The target is a winged helix-turn-helix transcriptional regulator from a Chloroflexota bacterium.

Target sequence: MLSRTRRRRHIHSLIELQDYFRTLSDAARLDILELLAISSQDLTISDMARRLNMSQPLCSWHLRRLVKLGIVRMRRVGREARCSLNRARLQEFEQRFSNLLALH

Starting binder sequence: MEALLRVLGPGMSPMILLARRLDRERDEEGSLSDEEIFRRAVAIVARIKGQDPDAAYEKVRRQ

Here is the predicted structure of the unmutated complex.
């Protein structure tokens, strides 16, 4: 019973780690994360697209992947969506991957 | 790239560098599945730790 519950949590953690590496293994998404990391304020999609020299639709598509994984937060302020880095979520993924490999 | 590593701290350095390496390998080989990308992540870290990459991946999958 506890073994079955532990196995289900393990499978879910592996699926999330696969999605994490898939999502970060993209130069455009890494550039978005770096921009958010150096910014003192959250940024609109328009601001990020302009700074990264990419179209708004492409930037939005990348951001949706990052938001779905929880490593970017999106908040509505008036008519705008503003994005910021979720540093704690990124650190959580590193810890889970490191712990997973230490069990070996 | 340097700014992201500085903000996230030293614990994240290996993860970000690993992600960059995996992105290059995907570009060089055309198309890799999500599982293959993850398998390569495990393999790279296992080799750094002096472990057999295939055995490490099988243990990760089984758990």
């Amino acid at each position: 019973m506890l073994s079955r519950t532990r196995r289900r949590r393990h499978i879910h953690s592996l699926i999330e780690l696969q999605d994490y590496f898939r999502t970060l293994s993209d130069a455009a998404r890494l550039d978005i994360l770096e921009l958010l990391a150096i910014s003192s304020q959250d940024l609109t999609i328009s601001d990020m697209a302009r700074r990264l020299n990419m179209s708004q639709p492409l930037c939005s598509w990348h951001l949706r992947r990052l938001v779905k994984l929880g490593i970017v937060r999106m908040r509505r302020v008036g008519r705008e969506a503003r994005c910021s880095l979720n540093r704690a979520r990124l650190q959580e993924f590193e810890q889970r991957f490191s712990n997973l490999l230490a069990l070996h | 790239m340097e700014a992201l590593l500085r903000v996230l701290g030293p614990g994240m350095s290996p993860m970000i560098l690993l992600a960059r390496r995996l992105d290059r390998e995907r570009d060089e080989e055309g198309s890799l599945s999500d599982e293959e990308i993850f398998r390569r992540a495990v393999a790279i870290v296992a080799r750094i730790k002096g472990q057999d990459p295939d055995a490490a991946y099988e243990k990760v999958r089984r758990q």

All structures and outcomes here are computed, so every statement about binding is a prediction that no experiment has tested.

## Mutant 1: I37L

Ile37, in the binder's third helix, rests against the target's Phe21. Changing it to leucine has a large positive predicted effect, and this mutant becomes the best design so far. Leu37 lies against the target's Arg22 instead. Backbone hydrogen bonds appear from binder Leu32 and Ser33 to Arg22, and from binder Ala19 to the target's Ser25. Leucine branches farther from the backbone than isoleucine and suits a helix better, which may help this region settle against the target.

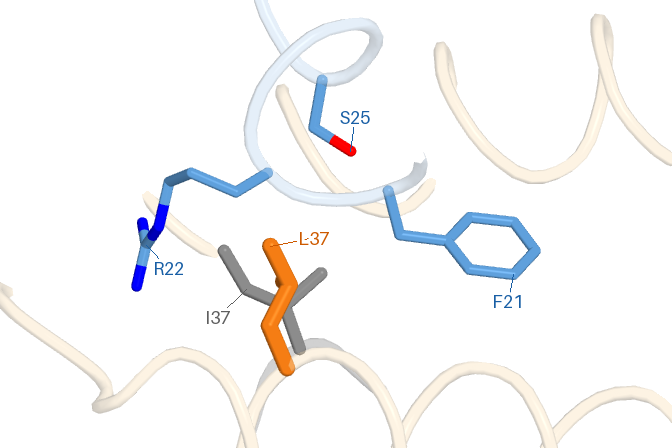
I37L beside the target's Phe21, Arg22 and Ser25, with the old side chain gray, the new one orange and target residues blue. The close-ups each come from a single predicted structure, whose polar contacts are dashed; some don't hold up in repeat predictions, and the text doesn't count them.

## Mutant 2: L4K, R26W and S33Y

Binder Leu4, in the first helix, touches the target's Leu33, Glu34 and Ala37. Binder Arg26 hydrogen-bonds to the backbone of target Ser25 and sits near the like-charged Arg22, to which binder Ser33 makes a backbone hydrogen bond. The predicted effect is strongly negative, and the mutations are dropped. No reliable binding arrangement emerges, so the harm cannot be traced to any one change.

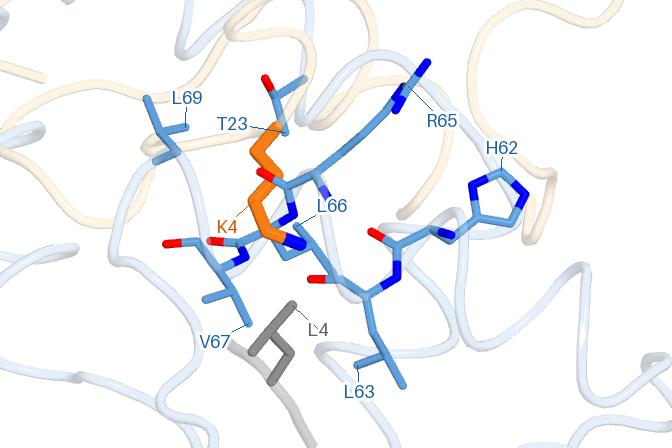
L4K, with the mutant overlaid on the earlier pose, near target residues including His62, Arg65 and Leu66.

## Mutant 3: V60I

Val60, in the binder's fourth helix, touches the target's Leu100 and forms a backbone hydrogen bond with His10. With isoleucine here, the predicted effect is neutral, and the best design so far keeps valine. Ile60 preserves both interactions, though binder Gln63 loses a hydrogen bond to the Leu100 backbone. The site appears to have room for the extra carbon without rewarding it.

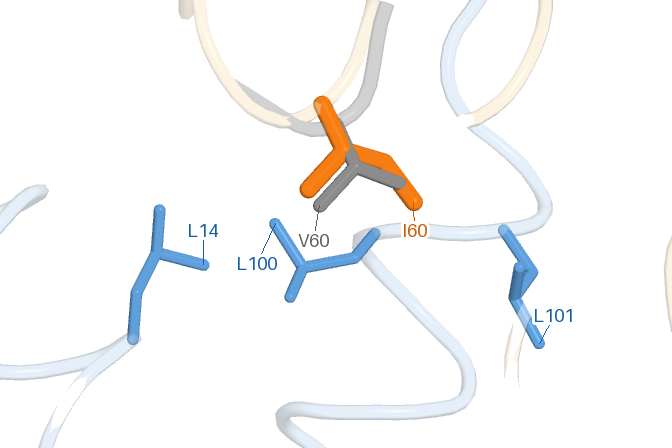
V60I with the target's Leu14, Leu100 and Leu101.

## Mutant 4: P14F, D23A and V60I

In the binder's second helix, Pro14 has no lasting target contact, while Asp23 lies against the target's Ser25 and Asp26. Val60 again starts beside target His10 and Leu100. Together the mutations have a positive predicted effect, and all three enter the best design so far.

Phe14 also stays clear of the target, and Ala23 and Ile60 keep their predecessors' partners. The backbone hydrogen bonds gained with I37L disappear, so they seem dispensable. Removing a negative charge beside the target's Asp26 is a plausible benefit, and V60I alone was neutral, but no mutant isolates D23A or P14F.

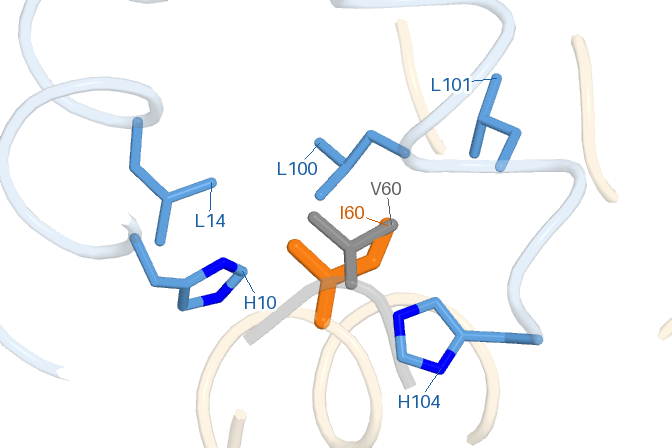
V60I among the target's His10, Leu14, Leu100, Leu101 and His104.

## Mutant 5: A19R

Ala19, in the binder's second helix, sits against the target's Leu24. Arginine in its place has a strongly negative predicted effect and is not kept. The modelled binder no longer finds a dependable position on the target. A long, charged side chain probably cannot fit where a methyl group met a nonpolar surface.

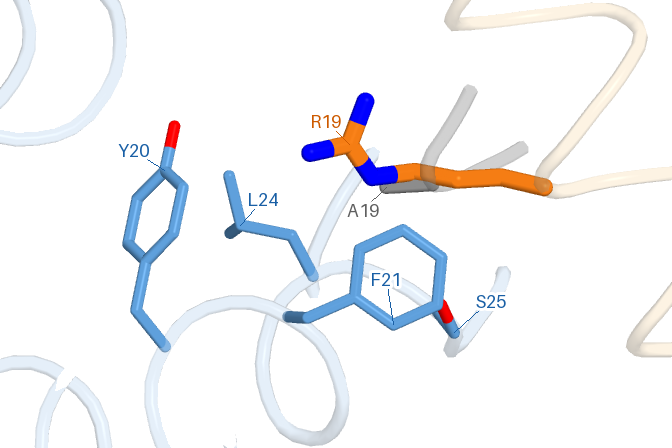
A19R with the target's Tyr20, Phe21, Leu24 and Ser25.

## Mutant 6: L4N

In the best design so far, binder Leu4 touches the target's Leu33 and Glu34. The predicted effect of asparagine is about neutral, and leucine stays. Asn4 meets target Ile38 instead, while binder Leu5 takes up the contact with Glu34 and binder Ile16 reaches target Leu30. The first helix seems able to rearrange and compensate for the missing leucine.

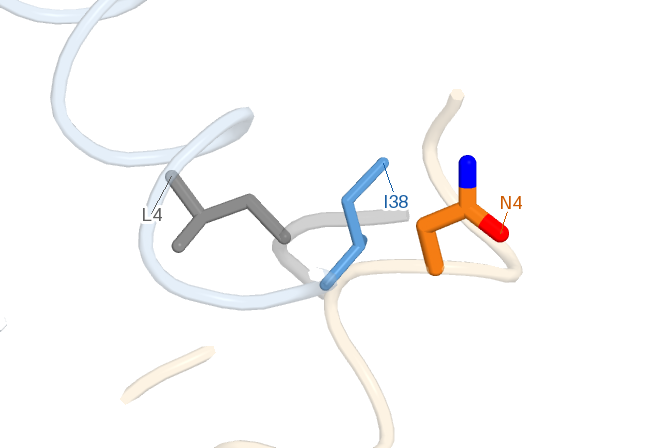
L4N near the target's Ile38, with the earlier binder overlaid on the new pose.

## Mutant 7: R26W, V42I and Q63D

Binder Arg26 hydrogen-bonds to the target's Ser25 backbone and lies near Arg29. Binder Val42 grazes target Phe97 and Leu101, and the terminal Gln63 touches target His10. The predicted effect is large and negative, so none is retained. Ile42 rests on Leu101 and Asp63 forms a backbone hydrogen bond with His10, but Trp26 has no stable partner. Losing arginine's hydrogen bond may matter, since mutant 2 shares R26W, although both carry other changes.

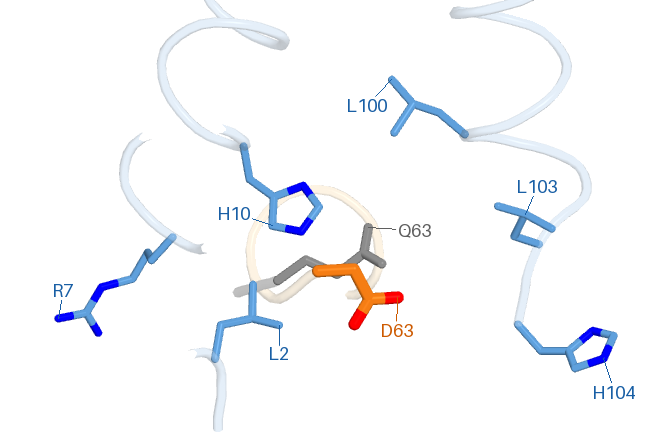
Q63D with target residues including Arg7, His10, Leu100 and His104.

## Mutant 8: A3G, L18Y and K59F

Binder Ala3 brushes the target's Glu34 and Ile38, binder Leu18 lies against target Phe21 and Phe97, and binder Lys59 touches target His104. This combination is set aside, as its predicted effect is strongly negative. Gly3 loses touch with the target, Tyr18 keeps only Phe97, and Phe59 adds target Leu103. Tyrosine may fit poorly between the two rings, and glycine may loosen the first helix, but these effects cannot be separated.

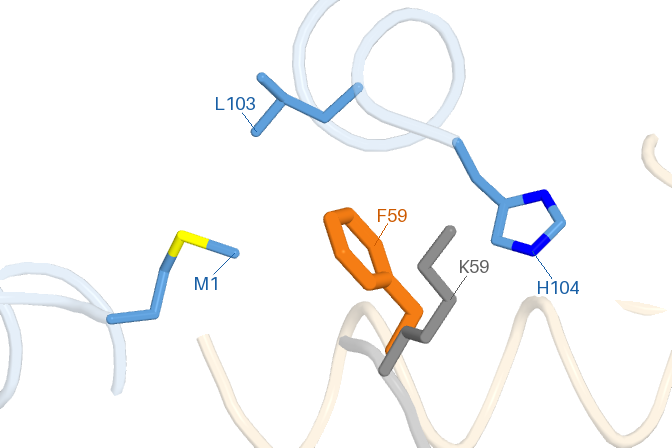
K59F with the target's Met1, Leu103 and His104.

## Mutant 9: L18Q

Here binder Leu18, the second-helix residue against target Phe21 and Phe97, changes alone. Glutamine brings a large negative predicted effect and is discarded. Gln18 holds neither ring, and the loss spreads: binder Leu22 leaves Phe21, binder Met12 leaves target Gln91, and binder Val7 loses its backbone hydrogen bond to target Arg87. A polar amide is probably a poor partner for this aromatic patch, whose packing seems to steady the neighboring contacts.

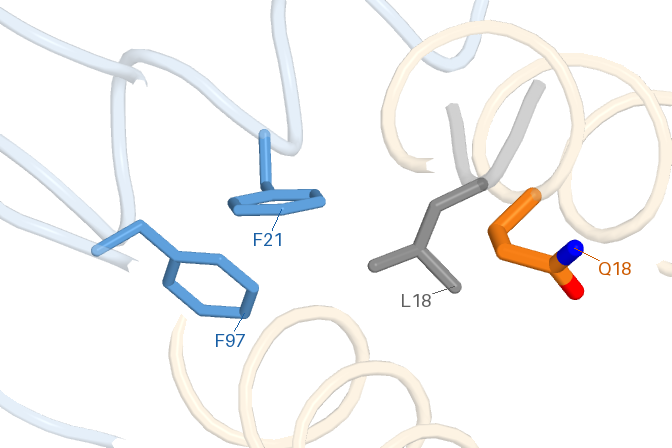
L18Q with the target's Phe21 and Phe97.

## Mutant 10: L22E

One helical turn along, binder Leu22 also touches the target's Phe21. For glutamate, the predicted effect is sharply negative, and leucine remains. The prediction yields no trustworthy complex. The likely cost is stripping water from a carboxylate to place it against a nonpolar ring.

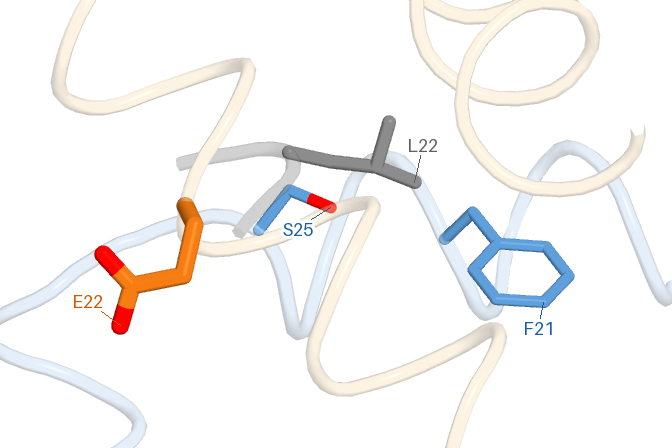
L22E, with the mutant overlaid on the earlier pose, beside the target's Phe21 and Ser25.

## Mutant 11: V42F

Val42, in the binder's third helix, makes only glancing contact with the target's Phe97 and Leu101. Phenylalanine has a strongly negative predicted effect and is not carried forward. The new ring does engage both residues, but binder Leu18 loses Phe97, and binder Met12 and Met15 lose target Gln91 and Tyr20, respectively. Its bulk appears to pry part of the second helix away, a cost that new contacts elsewhere do not repay.

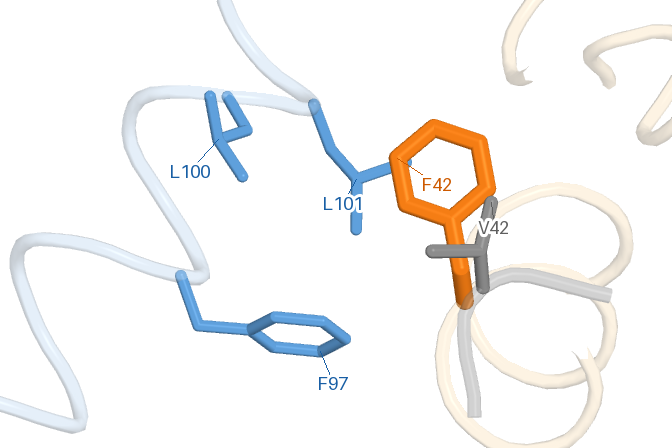
V42F with the target's Phe97, Leu100 and Leu101.

## Mutant 12: I16V, L18I and R20Y

These mutations all fall in the binder's second helix. Ile16 skims the target's Tyr20, Leu24, Leu30 and Leu33; Leu18 touches target Phe21 and Phe97; and Arg20 lies along target Leu30. Their joint predicted effect is strongly negative, leaving the best design so far unchanged. The binder adopts a different pose, with Ile18 at target Ser25 and neither Val16 nor Tyr20 holding the target. This helix's shape may set the docking, though no single mutation can be blamed.

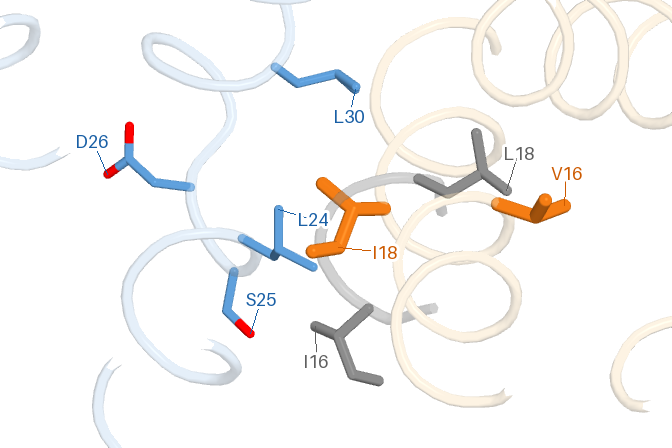
L18I and I16V near the target's Leu24, Ser25, Asp26 and Leu30, with the earlier binder overlaid on the new pose.

## Mutant 13: R20W

Binder Arg20 touches the target's Leu30, and in the starting design it also forms a salt bridge with target Asp31. The predicted effect of tryptophan is large and negative, so arginine stays. The pose again changes, leaving Trp20, like tyrosine before it, without a lasting contact. Arginine probably suits this site because its flexible chain can cover Leu30 while its charged tip approaches acidic residues.

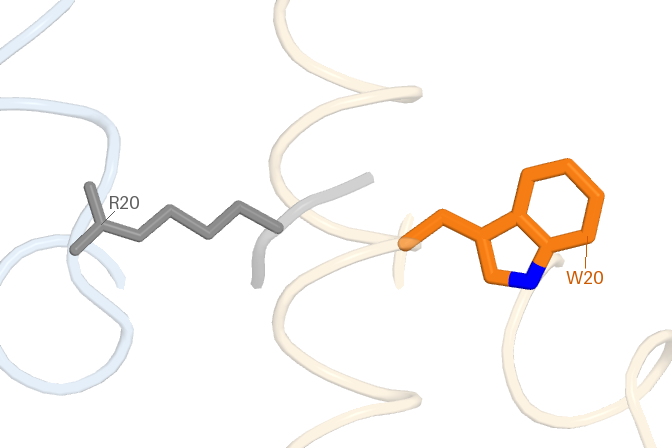
R20W, with the earlier binder overlaid on the new pose and no target residue near enough to draw.

## Mutant 14: L22N

Binder Leu22, against the target's Phe21, now becomes a polar but uncharged residue. The predicted effect is strongly negative, and the mutation is dropped. As with glutamate, no credible pose is found. Charge alone therefore seems insufficient to explain that earlier result, since both replacements give up leucine's nonpolar surface.

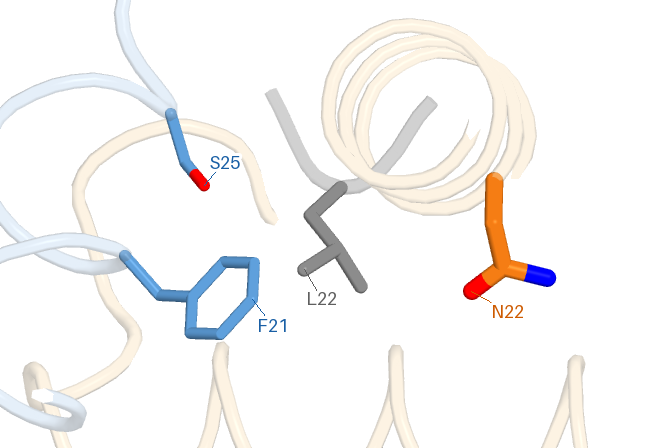
L22N, with the mutant overlaid on the earlier pose, beside the target's Phe21 and Ser25.

## Mutant 15: L18F

Phenylalanine replaces binder Leu18 against the target's Phe21 and Phe97, keeping the position nonpolar. A large negative predicted effect follows, and leucine is retained. The binder's placement becomes uncertain. Taken with the glutamine, tyrosine and isoleucine mutants, this suggests that the site needs leucine's shape as well as its hydrophobicity.

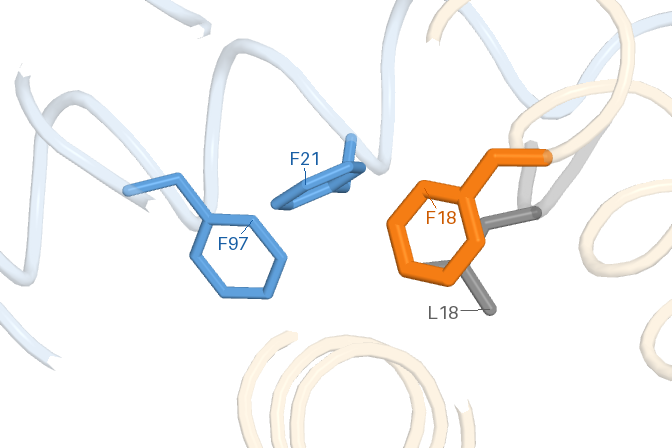
L18F with the target's Phe21 and Phe97.

## Mutant 16: A23Y

Binder Ala23 lies against Ser25 and Asp26 in a target loop. With tyrosine, the predicted effect is strongly negative, so alanine stays. Tyr23 keeps only Ser25, and farther away the binder's Val7 and Met12 lose their links to target Arg87 and Gln91. The loop probably passes too close for a large ring, which shifts the binder.

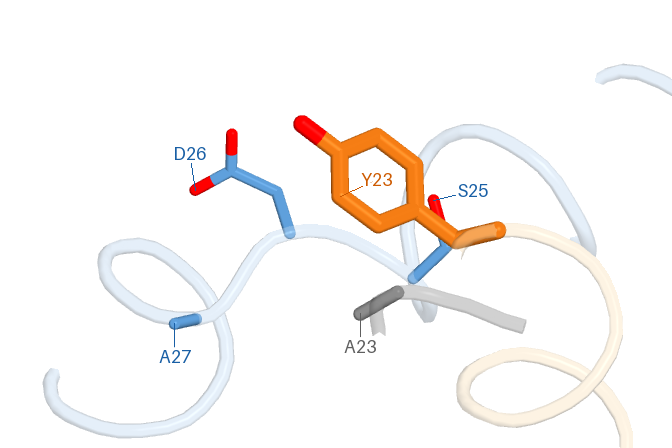
A23Y with the target's Ser25, Asp26 and Ala27.

## Mutant 17: E2N, A3D and L22Y

Binder Glu2 and Ala3 lightly touch the target's Glu34, with Ala3 also near Ile38, while binder Leu22 rests on target Phe21. The predicted effect is large and negative, and the set is discarded. Asn2 has no lasting contact and Asp3 only grazes Ile38. Tyr22 spreads across target Phe21, Arg22 and Ser25, yet the binder's Val7 and Met12 again lose Arg87 and Gln91. Tyrosine's bulk may displace the binder, though the other mutations could contribute.

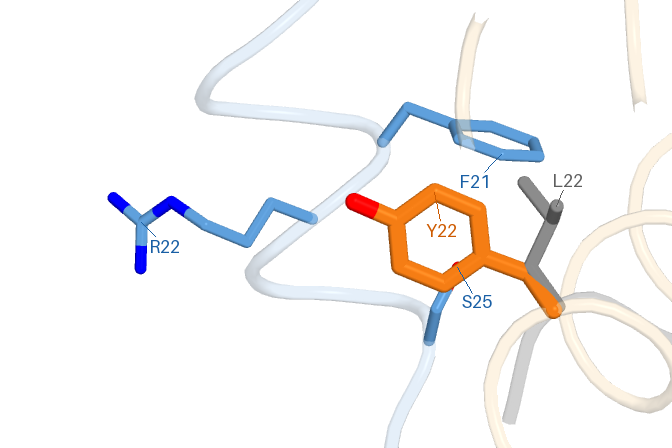
L22Y with the target's Phe21, Arg22 and Ser25.

## Mutant 18: V45T

Val45, in the binder's third helix, touches the target's Phe97 and Leu101. Threonine has a positive predicted effect and joins the best design so far. Similar in shape to valine, it keeps both partners. Binder Val42 now sits more firmly against Phe97, while binder Lys59 leaves target His104. A subtle repacking may be responsible, but the contacts do not show why a hydroxyl helps.

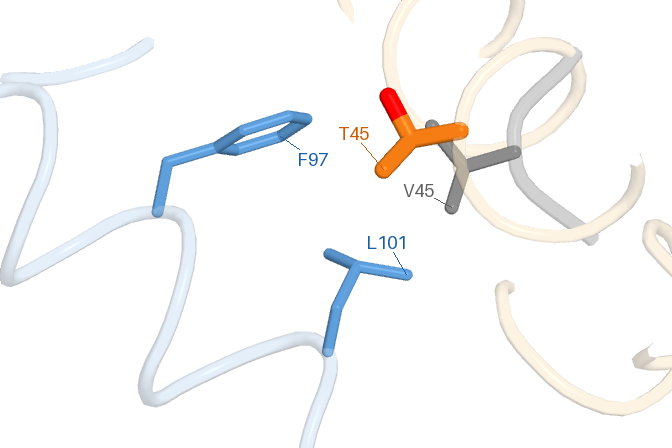
V45T with the target's Phe97 and Leu101.

## What the target wants from a binder

The best design overall carries P14F, D23A, I37L, V45T and V60I. Its predicted binding is far better than that of the starting design, and its interface is modelled with confidence.

Final binder sequence: MEALLRVLGPGMSFMILLARRLARERDEEGSLSDEELFRRAVAITARIKGQDPDAAYEKIRRQ

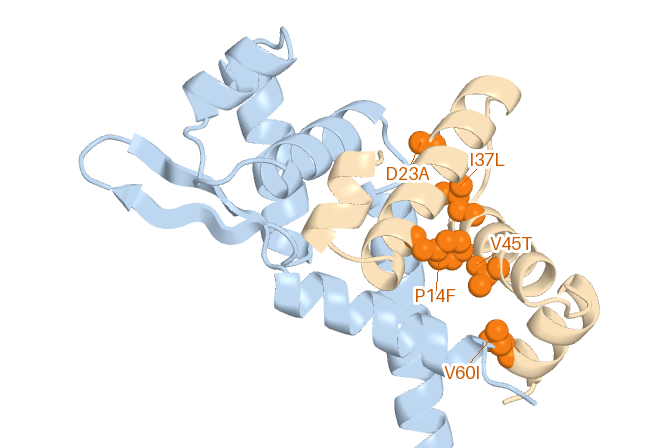
The final complex, with the target pale blue, the binder pale orange and side chains that differ from the start as orange spheres.

The predictions favor a closely fitted nonpolar surface over the target's Phe21 and Phe97. Binder positions 18 and 22 do best with leucine, and Met15, Phe38 and Ala41, none of them varied, cover much of the surrounding surface. Small side chains suit position 19 against target Leu24 and position 23 against the Ser25–Asp26 loop. In the third helix, the predictions prefer leucine at 37, valine at 42 and threonine at 45, while position 60 accepts valine or isoleucine beside target Leu100.

Polar interactions border this core. Binder Arg20 forms salt bridges with target Asp31 and Glu34 in the final model, binder Asp34 pairs with target Arg22, and binder Arg26 hydrogen-bonds to the Ser25 backbone.

The predictions disfavor polar replacements at binder positions 18 and 22, arginine at 19, and aromatic rings at 18, 20, 23 and 42. A larger side chain can gain contacts locally while costing others across the interface, and the favored designs mostly refine the existing fit with residues of similar or smaller size.